The starting design is a 94-residue helical minibinder against a MarR family transcriptional regulator from Glycomycetaceae.

Target sequence: MDSAMESVLLDKWHKTLTLYHELSCALESTLQELHGLGLSEFEVLERLRRYEAECERGSDECALKTLESRMHLSQSALSRTVSRLTNDGLVIRDINTTDRRAAMLKLTDEGRAKHEEAKPSHREVLAKFLD

Starting binder: SEEEREARERIERILAYMERLARQWAQDEPDEPAAQAVLEIARRLAEAFRAGASPEELLRIVEEAMERHPDLPMDDQLSLFHLQQVLRELIEAQ

Modelled complex:
């Protein structure tokens, strides 16, 4: 790989990092200010909504371990986000007292409504940055 | 100005959100040093805001916190960046 190709790849890498940072910040600010949600909270709600829609068995419960495998959040960050959603009444956690990661999660009606309310704002920000 | 008042109300809401989440994290994980650090950052900002700190003073606190804590979880980094952007907008509007 020659020096000119290296420069192109590094420039593209840095532009990708910049876009990720700016988009994430725009999502956070928009979701927080208009809907009272953080970006991670919205992403958990959306994953649970998607899980509900795609589940062939009709189950609306999702193991925390399953959610961990589908997100870019660490275990502790995901657990923290789920706790915030639970405290706000948007998600129900069926707590198995010995292992939090075995907990089953599902959206409340309020959680579904909050996701539907916030979704257009989220998509608008994505479109602005990603076209 | 009305723009300044709206920006200060916006800052106040962001600070209240940050402090609420930091308190919840520290309650949920009392032994986590990062939770204590974020709580201290949120309290410092809120106290300075209530004491009438200028947007420039608040911005210095935010940027110091970002420098001292480069490894905060994503949500906490985004909250600091969000406040940084709002403060920069207010300063630019002057």
């Amino acid at each position: 790989m020659d020096s000119a190709m290296e420069s192109v790849l590094l420039d593209k890498w840095h532009k990708t990092l910049t876009l990720y940072h700016e988009l994430s910040c725009a999502l956070e600010s928009t979701l927080q200010e208009l809907h009272g949600l953080g970006l991670s909270e919205f992403e958990v709600l959306e994953r649970l909504r998607r899980y509900e829609a795609e589940c062939e068995r009709g189950s609306d419960e999702c193991a925390l371990k399953t959610l961990e495998s589908r997100m870019h959040l660490s275990q502790s960050a995901l657990s923290r986000t789920v706790s915030r959603l639970t405290n706000d009444g948007l998600v129900i956690r069926d707590i198995n007292t010995t292992d939090r990661r075995a907990a089953m999660l599902k959206l409340t009606d309020e959680g579904r409504a909050k996701h539907e309310e916030a979704k257009p704002s989220h998509r608008e920000v994505l479109a602005k940055f990603l076209d | 100005s009305e723009e300044e008042r709206e920006a200060r109300e916006r800052i106040e809401r962001i600070l209240a959100y940050m402090e609420r989440l930091a308190r919840q994290w520290a309650q949920d994980e009392p032994d986590e040093p990062a939770a204590q650090a974020v709580l201290e950052i949120a309290r410092r900002l809120a106290e300075a805001f209530r004491a009438g700190a200028s947007p420039e003073e608040l911005l210095r606190i935010v940027e110091e916190a970002m420098e001292r804590h480069p490894d905060l979880p994503m949500d906490d980094q985004l909250s600091l960046f969000h406040l940084q952007q709002v403060l920069r907008e207010l300063i630019e509007a002057q």

Every structure here is a computational prediction, and every outcome is calculated at the modelled interface rather than measured.

The binder rests on the target through two helices. Along helix 1, its Arg10, Tyr17, Leu21 and Trp25 meet target Glu33, Gln32, Arg84 and Arg80, respectively. On helix 4, binder Leu78 and Phe81 cover the surface around target Cys25, while binder Asp75 and Asp76 form salt bridges with target Arg84 and Arg80. This design is the first reference, the running best against which each round is compared.

## Round 1: R10Y and D28Y

In helix 1, binder Arg10 packs and pairs with target Glu33, while binder Asp28 grazes target Ser83. With both changed to tyrosine, predicted affinity decreases sharply, and the reference stands. The variant cannot be placed reliably on the target, so no contacts explain the loss, and neither substitution can be singled out.

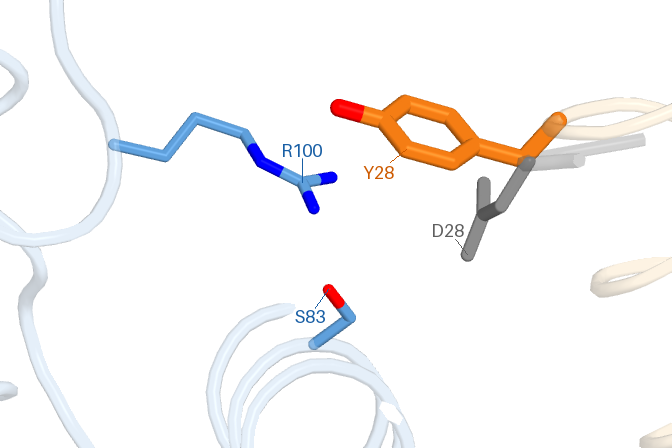
D28Y laid onto the reference pose near target Ser83 and Arg100, with the old side chain gray, the new one orange and target residues blue. The close-ups each come from a single predicted structure, whose polar contacts are dashed; a bond that most other predictions lack is treated as absent in the text.

## Round 2: Q85R

Binder Gln85, in helix 4, has no consistent partner on the target. Computed binding stays about level with arginine, and the substitution is dropped. The new side chain only brushes target Cys25 and Ala26, probably too lightly to matter, although binder His82 gains a hydrogen bond to target Ser29.

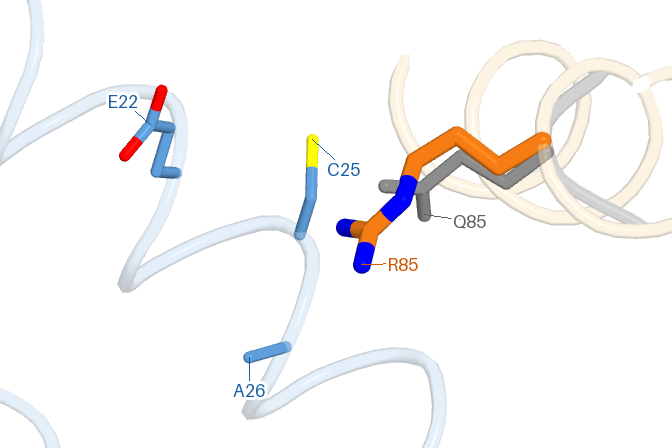
Q85R beside target Glu22, Cys25 and Ala26.

## Round 3: Q24M

Binder Gln24, in helix 1, lies against target Arg84 and hydrogen-bonds to target Asn87. The modelled interface is essentially as good with methionine, and glutamine stays. Methionine packs against both residues, which may offset the missing hydrogen bond.

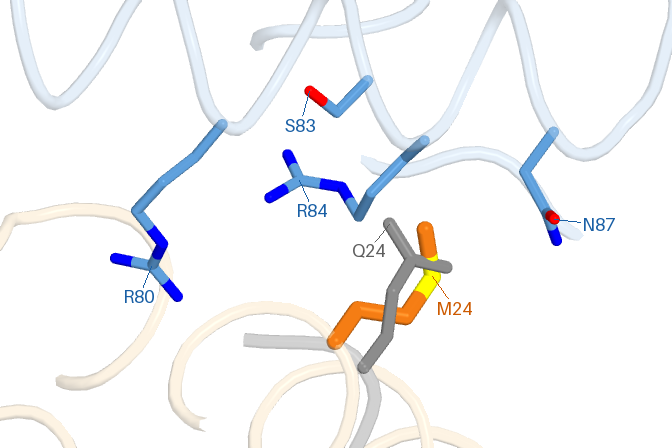
Q24M among target Arg80, Ser83, Arg84 and Asn87.

## Round 4: M74R

Binder Met74, in helix 4, makes only glancing contact with target Tyr20, Ser40 and Leu73. Predicted affinity increases, and M74R enters the reference. The arginine lies along target Leu39, hydrogen-bonds to Ser40 and forms a salt bridge with Glu43. A long aliphatic stem with a charged tip seems to suit this mixed nonpolar and acidic patch. Elsewhere, binder Arg10 loses its packing against target Glu33 but keeps the salt bridge.

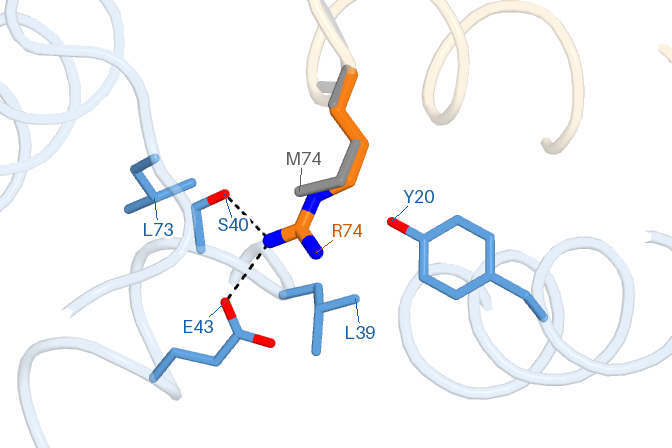
M74R with target Tyr20, Leu39, Ser40, Glu43 and Leu73.

## Round 5: R10I

Isoleucine replaces binder Arg10, the salt-bridge partner of target Glu33. Computed binding goes down, so the reference is unchanged. The binder adopts a different pose, in which its Ile10 just reaches target Glu22. A short, branched side chain may be unable to maintain contact with Glu33.

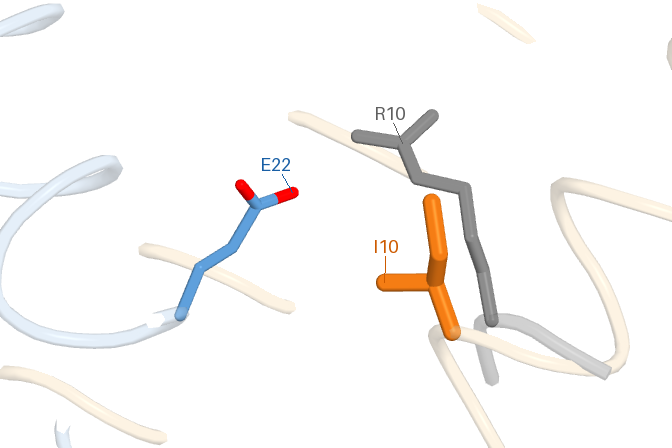
R10I near target Glu22, with the old binder laid onto the new pose.

## Round 6: P73D and F81Y

Binder Pro73, in a loop, skims target Arg80, and binder Phe81 rests on target His21 and Cys25. Predicted affinity hardly moves, and neither substitution is kept. The aspartate packs against target Ala77 and pairs with Arg80, while the tyrosine retains the phenylalanine's partners. The added salt bridge may only repay the cost of shedding water, or the two substitutions may offset each other.

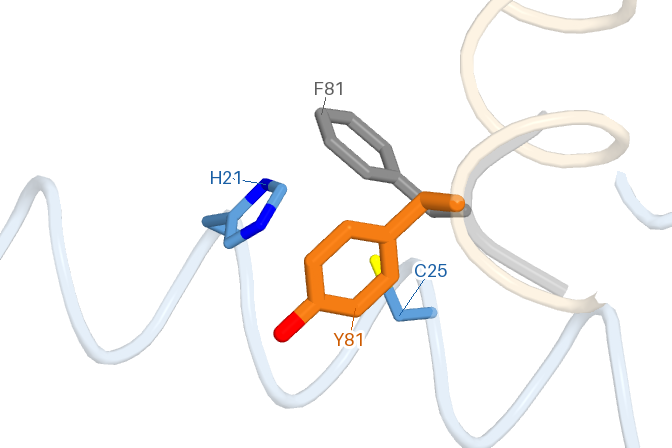
F81Y against target His21 and Cys25.

## Round 7: Q24E and D75N

Binder Gln24 now touches target Ser83 and Arg84 and hydrogen-bonds to the Arg80 backbone. Binder Asp75 hydrogen-bonds to target Ser40 and pairs with Arg84. The modelled interface deteriorates severely, and both substitutions are discarded. In an altered pose, the glutamate leans on target Arg84 and the asparagine finds no lasting partner. Losing the charge at binder position 75 is a plausible cause, though this round does not isolate it.

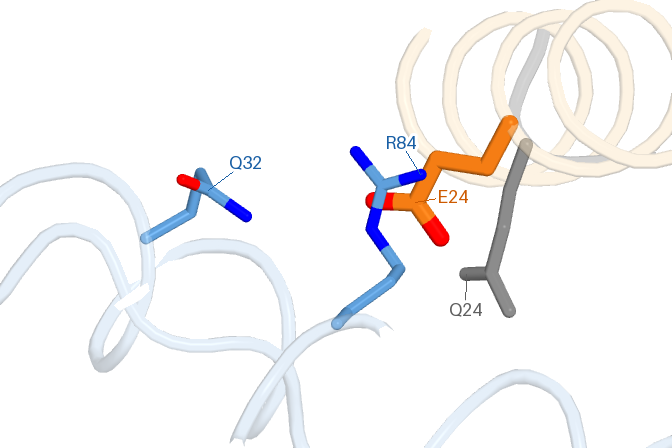
Q24E near target Gln32 and Arg84, with the old binder laid onto the new pose.

## Round 8: L78V

Binder Leu78, in helix 4, nestles among target Ser24, Cys25, Glu28 and Leu39. With valine, computed binding goes down steeply, and leucine stays. No reliable pose emerges for the variant. Valine is shorter and less suited to helices, so it probably leaves this central site underfilled.

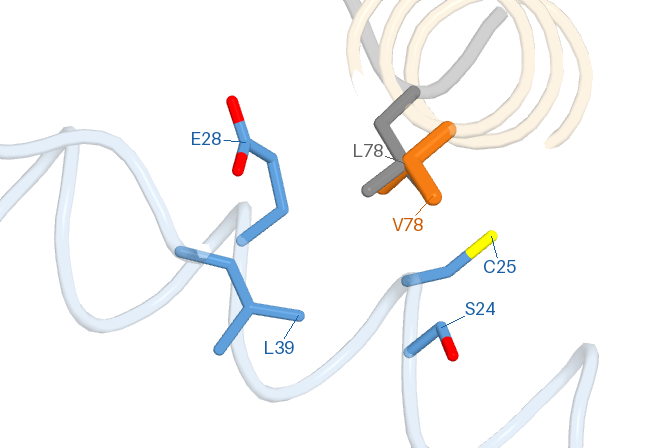
L78V with target Ser24, Cys25, Glu28 and Leu39.

## Round 9: Y17R and L21Y

On helix 1, binder Tyr17 packs against and hydrogen-bonds to target Gln32, and binder Leu21 lies on target Arg84. The modelled interface improves, and both substitutions join the reference. The arginine preserves the Gln32 contacts and adds salt bridges to target Glu28 and Glu41. The tyrosine packs against target Glu41 and Arg84 and hydrogen-bonds to Glu41 and Asp88. Together they appear to match this charged surface better, but their shares cannot be separated.

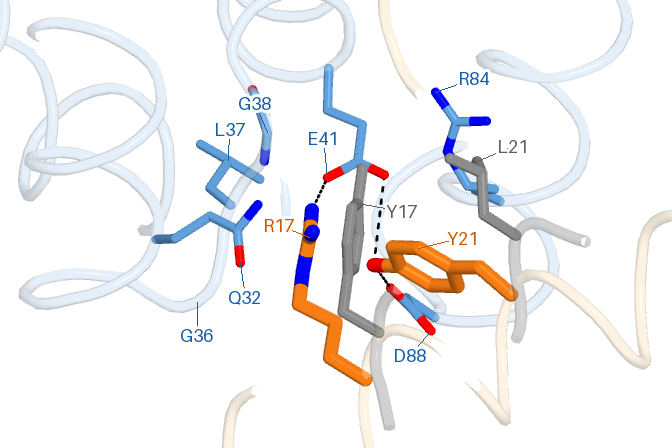
Y17R and L21Y with target Gln32, Gly36, Leu37, Gly38, Glu41, Arg84 and Asp88.

## Round 10: Q24S

In this reference, binder Gln24 lies across target Ser83, Arg84 and Asn87, hydrogen-bonding to Asn87 and the Ser83 backbone. Serine leaves predicted affinity about the same and is not adopted. It merely grazes target Asn87, which suggests that the glutamine's contacts contribute little.

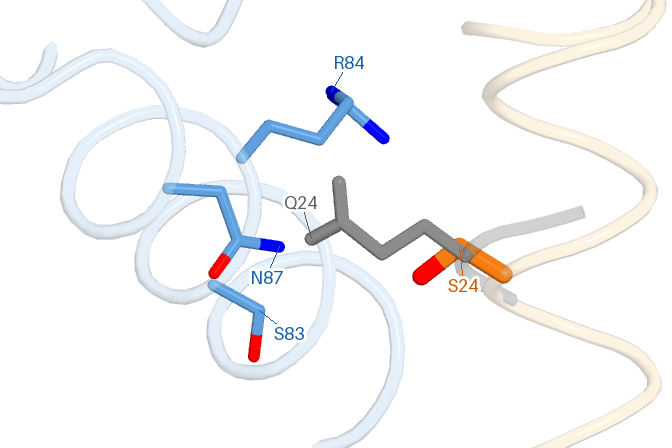
Q24S beside target Ser83, Arg84 and Asn87.

## Round 11: R74K

Binder Arg74 shows only a light touch on target Tyr20 in the current model. Computed binding holds steady with lysine, and the reference keeps arginine. The lysine packs against and hydrogen-bonds to target Tyr20, so either long, positive side chain seems to serve here.

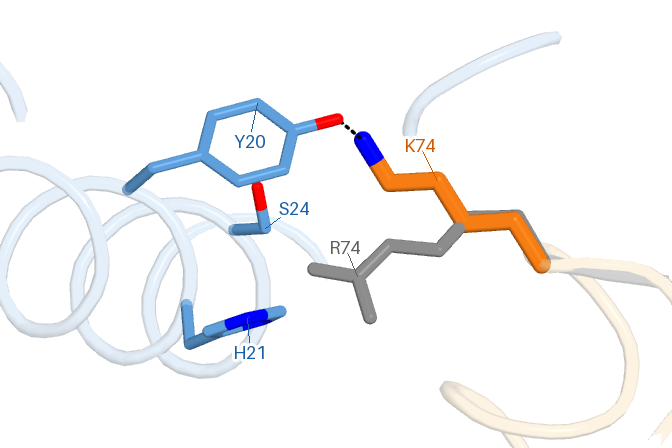
R74K near target Tyr20, His21 and Ser24.

## Round 12: E29D and D76E

Binder Glu29, in a loop, brushes target Ser76 and Arg80, while binder Asp76 pairs with that same arginine. The modelled interface neither improves nor deteriorates appreciably, and the pair is set aside. The shortened loop residue has no stable contact, but binder Glu76 maintains the salt bridge. Charge may matter more than length at that helix 4 position.

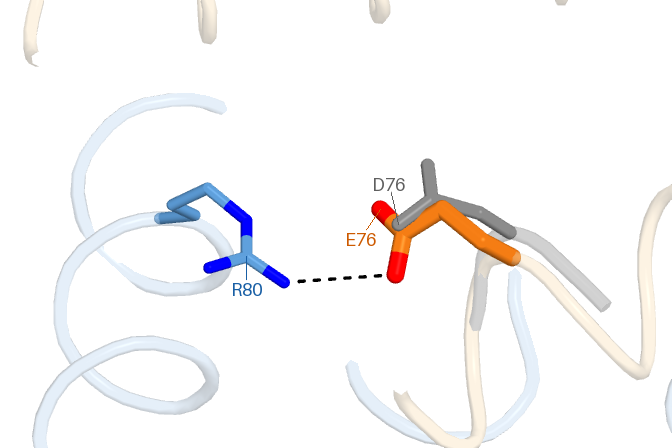
D76E facing target Arg80.

## Round 13: W25F

Binder Trp25, in helix 1, rests against target Arg80. There is little change in predicted affinity, and tryptophan remains. Phenylalanine packs against the same arginine, so the smaller aromatic ring is apparently enough.

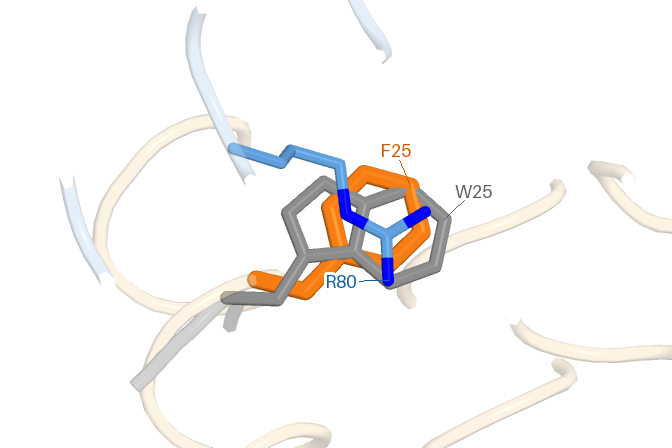
W25F beside target Arg80.

## Round 14: D75Q

Glutamine replaces binder Asp75, which links target Ser40 and Arg84. Computed binding goes down, and the aspartate is retained. The glutamine touches target Ser40 and hydrogen-bonds to Thr81 and the Ala77 backbone. These neutral contacts seem not to compensate for the salt bridge, a reading consistent with the asparagine variant in round 7.

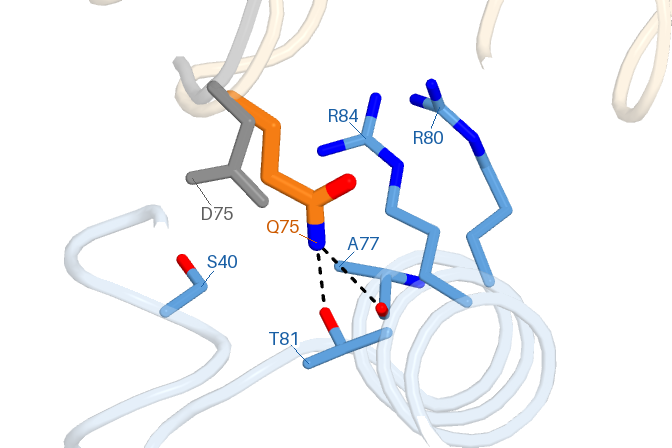
D75Q among target Ser40, Ala77, Arg80, Thr81 and Arg84.

## Round 15: Y21K and S79N

Binder Tyr21 engages target Glu41, Arg84 and Asp88, while binder Ser79, in helix 4, skims target Glu28 and Gln32. Predicted affinity decreases, and neither substitution carries forward. The asparagine gains a hydrogen bond to target Gln32. The lysine still packs against target Arg84, but loses the tyrosine's hydrogen bonds and brings two positive charges together. That could explain the loss, although neither substitution is tested alone.

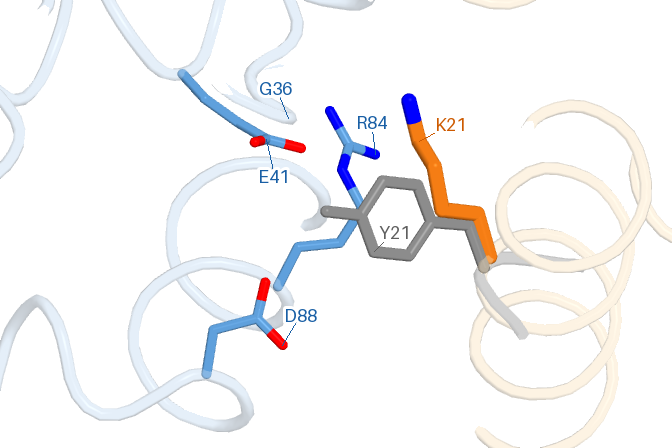
Y21K with target Gly36, Glu41, Arg84 and Asp88.

## Round 16: R10Y

Binder Arg10 currently both packs and pairs with target Glu33. With tyrosine, computed binding goes up, and the variant becomes the reference. The ring lies against Glu33, perhaps offering reach and a broad face that isoleucine lacks. The contacts explain the gain only partly, since the salt bridge disappears and binder Tyr21 loses its hydrogen bond to target Glu41. The result casts suspicion on D28Y in round 1, though the surrounding sequence has since changed.

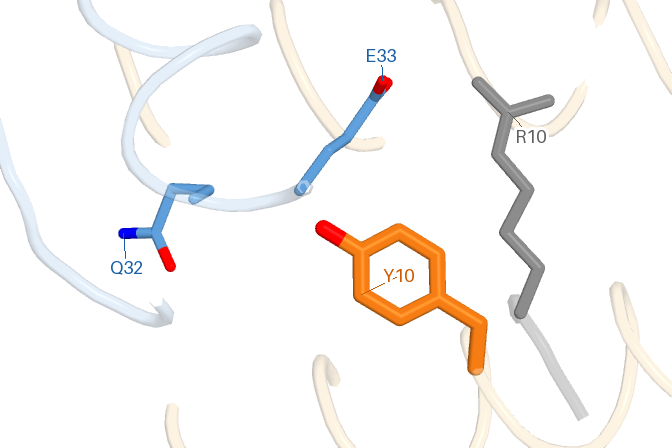
R10Y beside target Gln32 and Glu33.

## The resulting design

The best design is that of round 16, carrying R10Y, Y17R, L21Y and M74R. Its interface is modelled with confidence, and its predicted affinity is far above that of the start.

Final binder: SEEEREAREYIERILARMERYARQWAQDEPDEPAAQAVLEIARRLAEAFRAGASPEELLRIVEEAMERHPDLPRDDQLSLFHLQQVLRELIEAQ

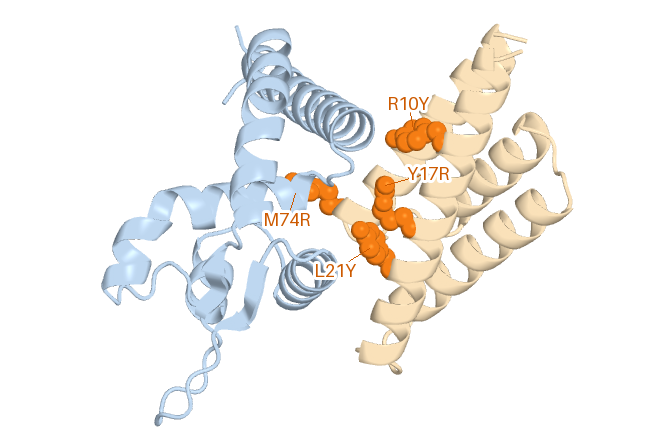
The whole final complex, with the target pale blue, the binder pale orange and the side chains that differ from the start as orange spheres.

## What the target wants

On binder helix 4, the predictions favor leucine at position 78 to fill the site around target Cys25 and Leu39, and aspartate at 75 to meet target Ser40 and Arg84. They also favor a long, positive side chain at binder position 74, near target Tyr20 and Glu43.

On binder helix 1, they favor tyrosine at 10 against target Glu33, and the combination of arginine at 17 and tyrosine at 21, whose most persistent partners are target Gln32 and Arg84. There is more latitude at other binder positions: 25 and 81 accept another aromatic ring, 76 takes either acid, and 24 tolerates methionine or serine.

The models argue against short, branched side chains at binder positions 10 and 78, and against a neutral amide at 75. Less certainly, because each comes with a second substitution, they disfavor tyrosine at 28 and lysine at 21, which puts a positive charge next to target Arg84.